User: What is the target?

Model: It is a MarR family winged helix-turn-helix transcriptional regulator from Vibrio, and the binder is a nanobody. The structures and binding effects described here, however plausible, are computed rather than measured.

User: Here is the target sequence: MSNLTQVIDRFYHDMAINDLRIMNGSLEQSKLSYHSILYLDIIMAYPGKYTASEIADLLMVARPAVTQKLNALEKLDLIKKVQCCNDKRKHYLYPNLETFPEKSQYNQTDNCVEAKLKEVYSQSELDKFCEILGFVGKLYKKIN

Here is the starting nanobody, numbered sequentially like the target: EVQLVESGGGLVQAGGSLRLSCVASGISIANDYLAWYRQPPGNERDWVATIDDDETEYADSVKGRFTVSRDNAKNTLYLQMNSLEPEDTATYYCWDYDNRIWGQGTLVTVSS

Where does it sit?

Model: It covers the target's Asp41 to Lys49, where a helix runs into a loop, along with strand residues Lys80 and Tyr94 and a helix bearing Lys138, Lys141 and Lys142.

User: The first round changes the binder's Tyr33 to Thr, Asp52 to Gln and Arg100 to Asp. On the target, Tyr33 contacts Tyr46 and Lys49, Asp52 pairs with Lys138, and Arg100 with Asp41. Does this raise predicted binding?

Model: It doesn't; it lowers it sharply, leaving no reliable pose. Removing two salt bridges and facing the target's Asp41 with another acid may both contribute.

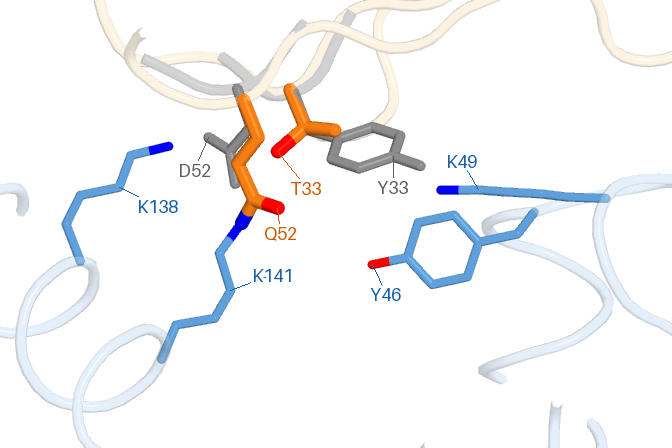
Tyr33 to Thr and Asp52 to Gln, overlaid on the earlier pose near Tyr46, Lys49 and Lys138, with old side chains gray, new ones orange and target residues blue. Each close-up shows one of several predicted models, with close polar atoms joined by dashes; the text follows the consensus of the predictions, so the two can differ.

User: Now take Asp53 to Glu, Glu55 to Asp, Glu57 to Leu and Arg100 to Lys. Asp53 pairs with the target's Lys142, which Glu55 grazes; Glu57 pairs with Lys49, and Arg100 with Asp41. Is this predicted to bind worse than the current lead?

Model: Yes, it is worse, and the pose shifts. Asp55 reaches the target's Tyr46, Lys49 and Lys141, but the other three positions lose their salt bridges. Conserving charge does not guarantee conserving a contact.

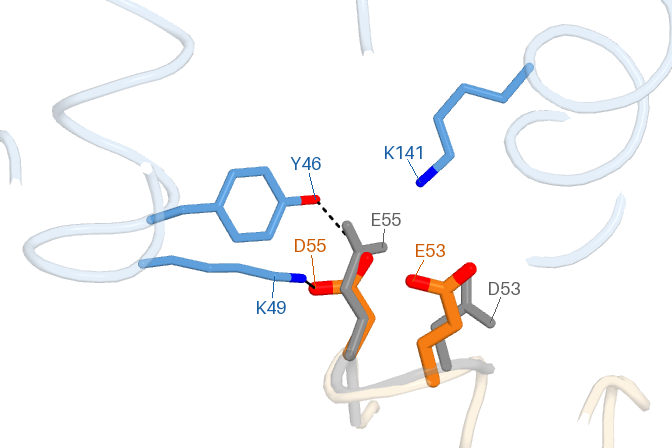
Glu55 to Asp and Asp53 to Glu near Tyr46, Lys49 and Lys141, with the old binder overlaid on the new pose.

User: What is expected from Ser28 to Thr, Asp32 to Asn, Asp54 to Glu and Arg100 to Phe? Besides Arg100's salt bridge, only Asp32 makes contact, brushing the target's Lys138.

Model: Probably much diminished binding, with no dependable pose. Phenylalanine cannot pair with the target's Asp41, a plausible but unisolated cause.

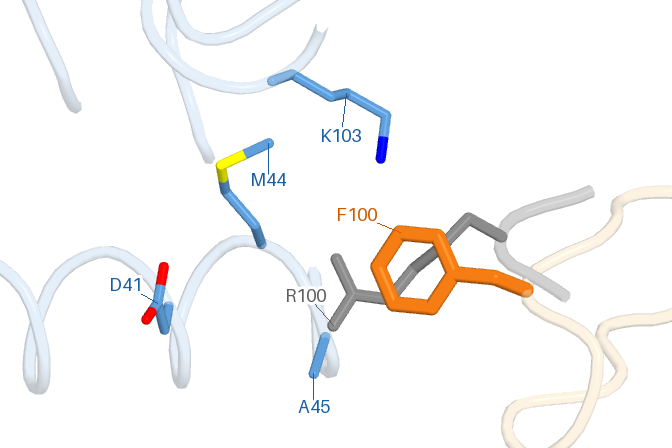
Arg100 to Phe beside Asp41, Met44 and Ala45.

User: Evaluate Asp32 to Asn, Tyr33 to Phe, Asp52 to His and Glu55 to Tyr. The acids lie by the target's Lys138 and Lys142, and Tyr33 hydrogen-bonds to Lys49.

Model: A far worse binder by prediction, with uncertain placement. Stripping three acids from beside a lysine-rich helix may be the trouble.

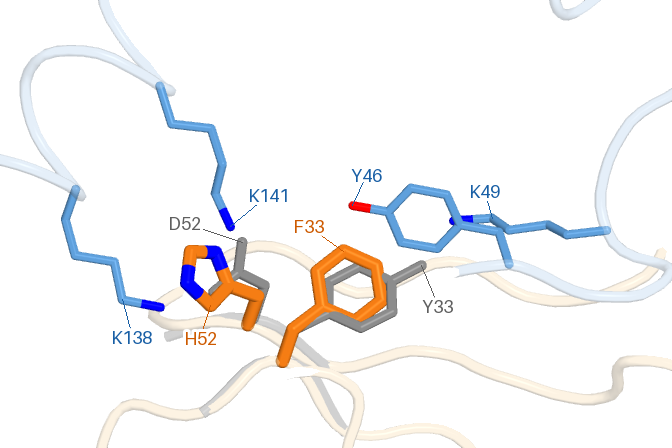
Tyr33 to Phe and Asp52 to His, overlaid on the earlier pose near Tyr46, Lys49 and Lys138.

User: Tyr97 in CDR3 rests against the target's Ala45. Does Tyr97 to Val outperform the current lead?

Model: Yes, it is predicted to, and it becomes the lead. Val97 meets the target's Ala45 and Tyr46, while Trp95 gains Pro47 and Arg100 gains Ala45, though Trp102 leaves Pro47. The smaller side chain seems to let CDR3 settle closer.

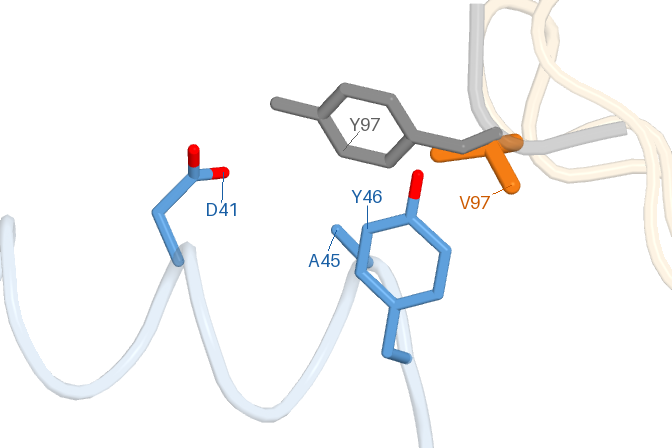
Tyr97 to Val beside Ala45 and Tyr46.

User: Predict the consequence of Tyr33 to Trp, Thr50 to Gln, Glu57 to Gly and Arg100 to Tyr. Tyr33 and Thr50 now skim the target's Tyr46, while Glu57 and Arg100 hold their salt bridges.

Model: Probably much weaker engagement. No convincing pose emerges, and blame cannot be divided among the four mutations.

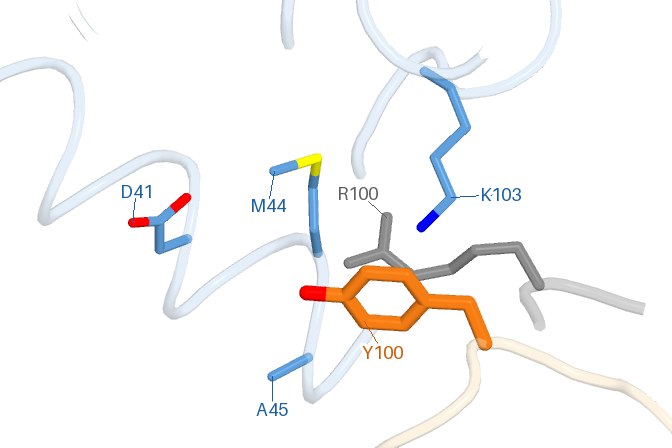
Arg100 to Tyr beside Asp41, Met44 and Ala45.

User: Say whether Thr56 to Ile, Glu57 to Trp and Arg100 to Phe raise binding. Thr56 has no stable contact; the others pair with the target's Lys49 and Asp41.

Model: They don't; predicted binding falls steeply and the pose is unresolved. Again, two charge pairs go at once.

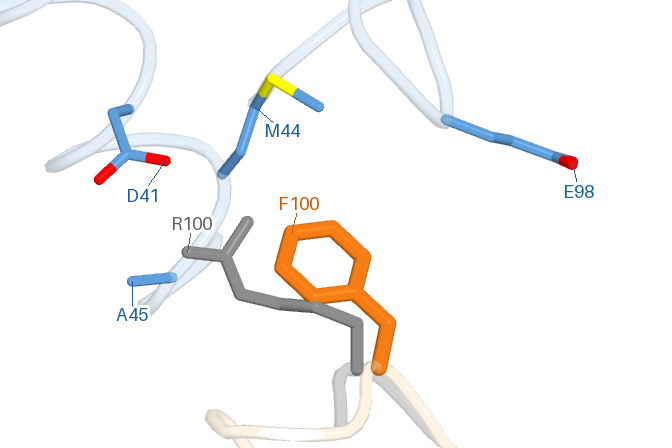
Arg100 to Phe, overlaid on the earlier pose near Asp41, Met44 and Ala45.

User: Trp95 hydrogen-bonds to the backbone of the target's Ala45 and lies against Ala45 and Pro47. Is Trp95 to Met worse than the current lead?

Model: Yes, far worse in the prediction. Met95 only grazes Ala45, and the binder's Val97 and Arg100 lose their hold on it too. Methionine lacks the indole's NH and broad face, which apparently brace this patch.

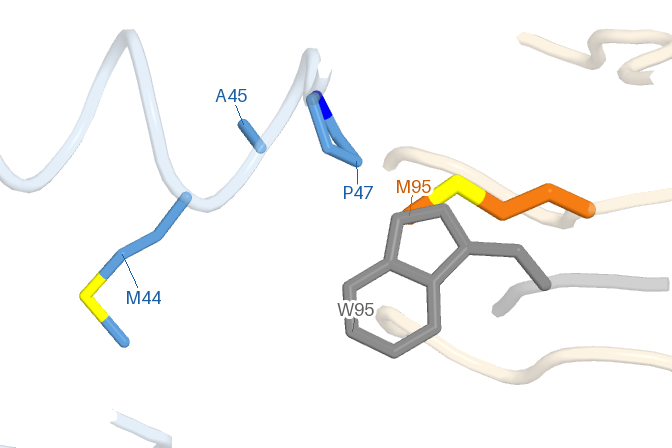
Trp95 to Met beside Met44, Ala45 and Pro47.

User: What is expected from Asp52 to Ser, Glu57 to Arg and Arg100 to Lys? These currently pair with the target's Lys141, Lys49 and Asp41, respectively.

Model: Probably greatly diminished binding, without a trustworthy pose. Ser52 has no charge, Arg57 may repel the target's Lys49, and lysine lacks arginine's forked tip.

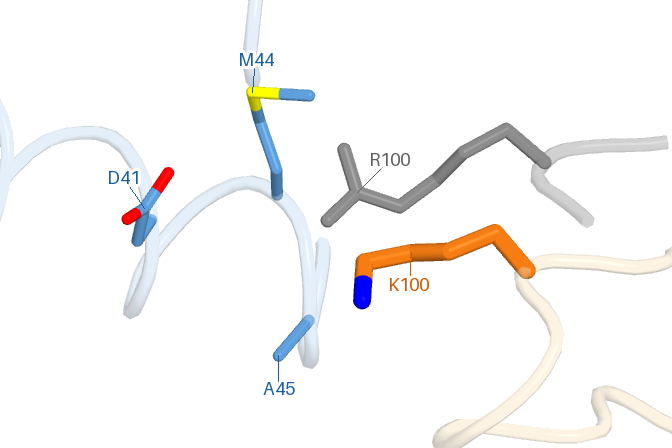
Arg100 to Lys beside Asp41, Met44 and Ala45.

User: Evaluate Asn31 to Trp, Tyr33 to Glu, Glu55 to Asp and Asp98 to Asn. Tyr33 brushes the target's Tyr46 and Lys141, Glu55 pairs with Lys142, and the others make no lasting contact.

Model: A better binder by prediction, so all four carry forward. Trp31 lies against the target's Cys130 and Glu131, and Glu33 hydrogen-bonds to Tyr46 and pairs with Lys141. Asp55 only skims Lys142, and Asn98 stays free. The new CDR1 contacts are the likeliest explanation, though neither is tested alone.

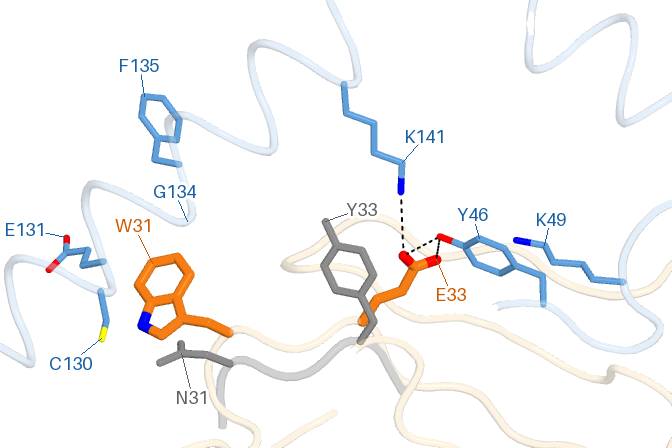
Tyr33 to Glu and Asn31 to Trp near Tyr46, Cys130, Glu131 and Lys141.

User: Do Ser28 to Asn, Thr50 to Leu and Asp53 to Arg outperform the current lead? Ser28 is free, Thr50 grazes the target's Lys49, and Asp53 leans on Lys138.

Model: Yes, this variant is predicted to outperform it and takes over. Leu50 covers the target's Tyr46, while Arg53 hydrogen-bonds to the Glu131 backbone and lies along Phe135 and Lys138. The binder's Asp52 and Asp55 also gain contacts with Lys138, and Asn28 stays free. Longer side chains at 50 and 53 plausibly fill gaps.

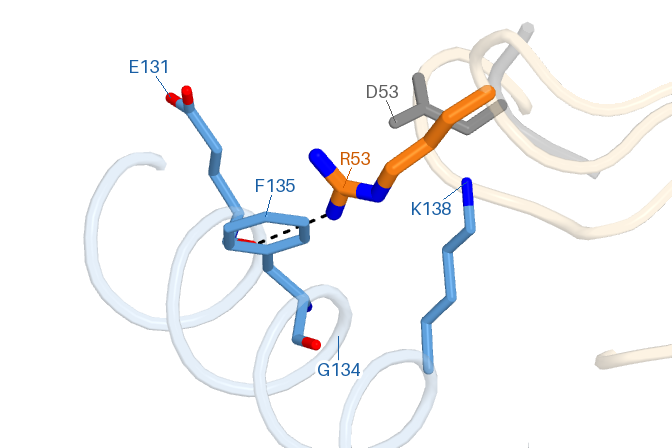
Asp53 to Arg beside Glu131, Phe135 and Lys138.

User: Predict the consequence of Trp31 to Asn, Asp55 to Glu and Val97 to Trp. On the target, these touch Glu131, Lys138, and Ala45 with Tyr46, respectively.

Model: Probably far weaker engagement. Asn31 hardly reaches the target's Glu131, and Glu55 switches to Lys142. Trp97 keeps both partners, but Leu50 loses Tyr46 and Trp95 loses Pro47, so its bulk may push neighbors away.

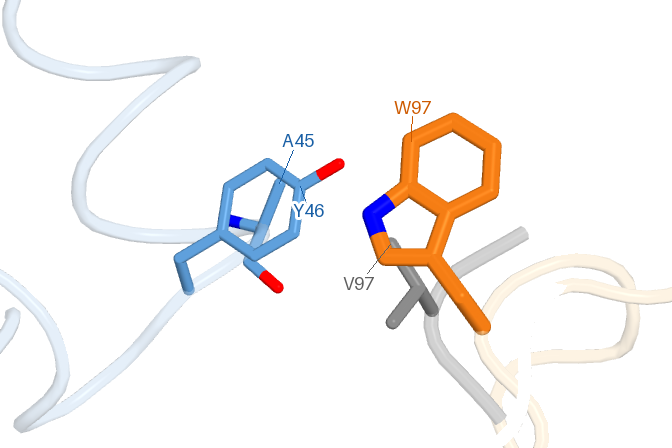
Val97 to Trp beside Ala45 and Tyr46.

User: Do Trp31 to Tyr, Arg53 to Tyr and Trp95 to Ile raise binding? The first two meet the target's helix around Glu131, and Trp95 holds Ala45 and Pro47.

Model: They don't; they lower predicted binding. Both tyrosines fit along that helix, with Tyr53 hydrogen-bonding to its backbone, but Ile95 loses contact. Given the methionine result, losing Trp95 is the likely cost.

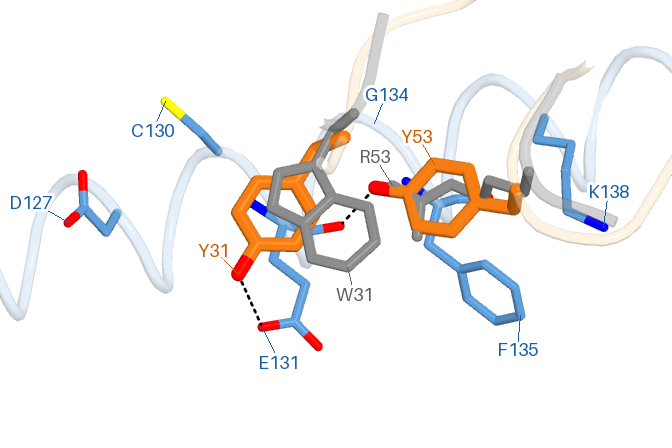
Arg53 to Tyr and Trp31 to Tyr near Cys130, Glu131, Phe135 and Lys138.

User: Is the variant with Trp31 to Asn, Arg53 to Asp, Glu57 to Ser and Val97 to Tyr worse? The old residues touch the target's Glu131, Phe135, Lys49 and Ala45, among others.

Model: Yes, it is predicted to be much worse. Asp53 pairs with the target's Lys138 and Lys142, and Tyr97 still meets Ala45 and Tyr46, but Ser57 only brushes Lys49 and the packing at Glu131 and Phe135 disappears. New salt bridges seemingly cannot make up for these losses.

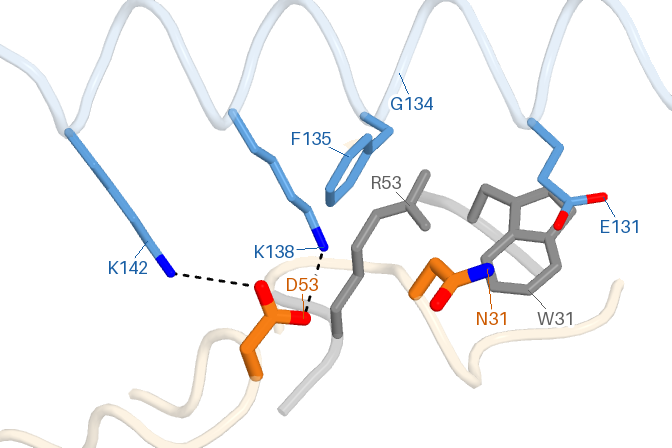
Arg53 to Asp and Trp31 to Asn near Glu131, Phe135, Lys138 and Lys142.

User: Asp52 makes a backbone hydrogen bond with the target's Lys138 and pairs with Lys141. What is expected from Asp52 to Phe?

Model: Probably diminished binding. Phe52 rests on Lys138 but loses both polar links, and the binder's Arg53 ends up near that lysine's like charge. An acid seems better suited here.

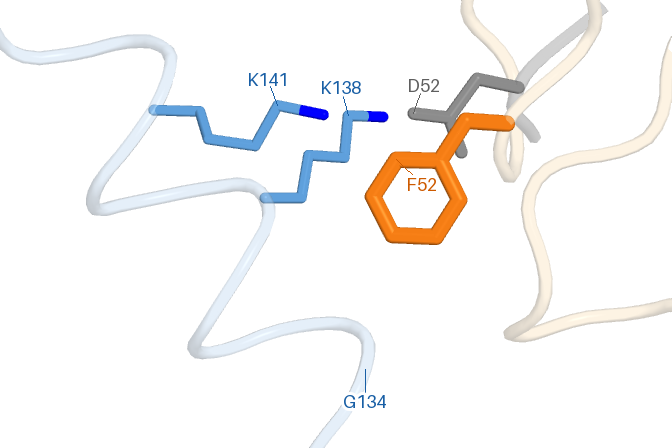
Asp52 to Phe beside Gly134, Lys138 and Lys141.

User: Evaluate Glu57 to Trp, where the glutamate pairs with the target's Lys49.

Model: About equivalent by prediction, so the current lead stays. Trp57 finds no lasting partner, Asp55 gains the target's Lys142, and Asp52 loses Lys141. The Lys49 bridge looks dispensable here, which casts more suspicion on Arg100's replacement in earlier rounds that changed both.

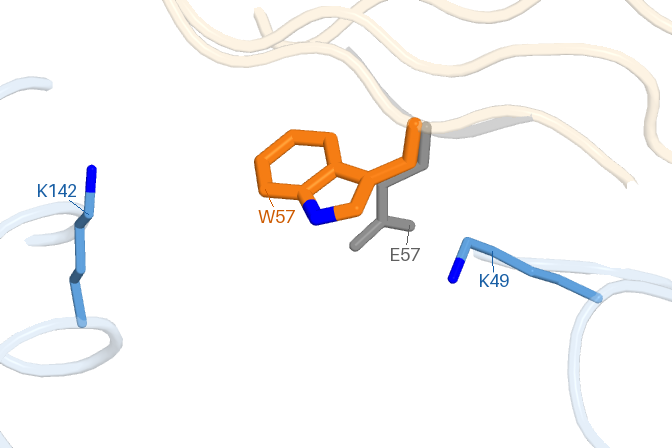
Glu57 to Trp beside Lys49 and Lys142.

User: Asp55 lies against the target's Lys138 and pairs with it. Does Asp55 to Gly outperform the current lead?

Model: No, it is predicted to underperform. Gly55 loses contact, and although the binder's Asp54 picks up Lys138, Asp52 and Arg53 lose polar links. Glycine may loosen the whole CDR2 loop.

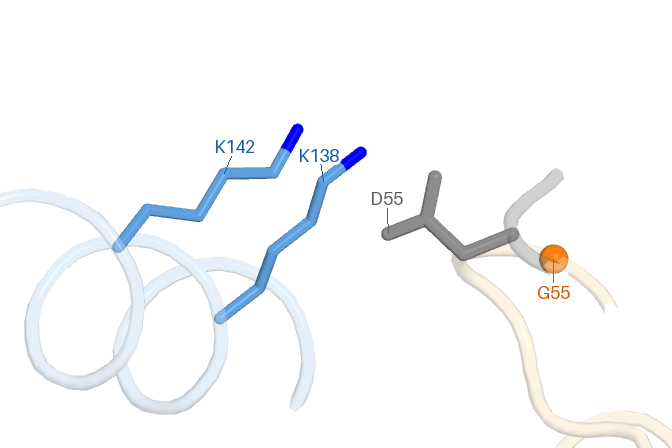
Asp55 to Gly beside Lys138 and Lys142.

User: Which design is best overall?

Model: The lead from round eleven, predicted to bind far better than the start, with a confidently modelled interface. It carries Ser28 to Asn, Asn31 to Trp, Tyr33 to Glu, Thr50 to Leu, Asp53 to Arg, Glu55 to Asp, Tyr97 to Val and Asp98 to Asn.

Its sequence is: EVQLVESGGGLVQAGGSLRLSCVASGINIAWDELAWYRQPPGNERDWVALIDRDDTEYADSVKGRFTVSRDNAKNTLYLQMNSLEPEDTATYYCWDVNNRIWGQGTLVTVSS

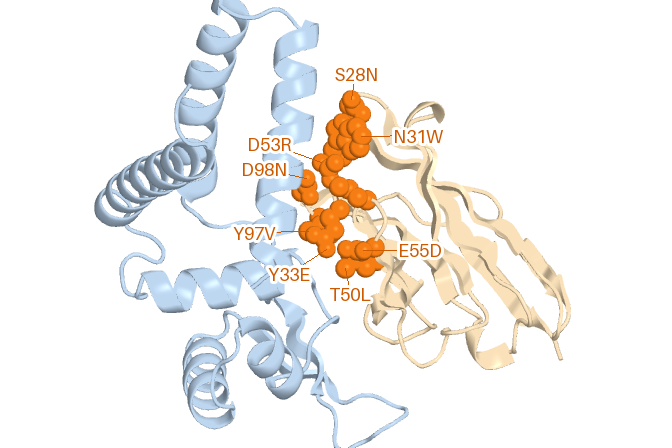
The final complex, with the target pale blue, the binder pale orange and side chains that differ from the start as orange spheres.

User: What does this target want from a binder?

Model: Around the target's Ala45, Tyr46 and Pro47, the predictions favor tryptophan at binder position 95, compact valine at 97 and, less certainly, leucine at 50. Arg100 facing the target's Asp41 looks worth keeping: every variant replacing it fares worse, though none changes it alone.

Along the target's helix, they favor acids at binder positions 33, 52 and 55 for Lys138 and Lys141, with large side chains at 31 and 53 covering Glu131 and Phe135. The binder's framework adds untested support, with Tyr37 and Trp102 on the target's Pro47, Trp47 on Lys49, and residues 44 to 46 by Lys80 and Tyr94.

Position 57 appears tolerant. The predictions argue against shrinking Trp95, putting a bulky ring at 97, or removing the acids at 52 and 55.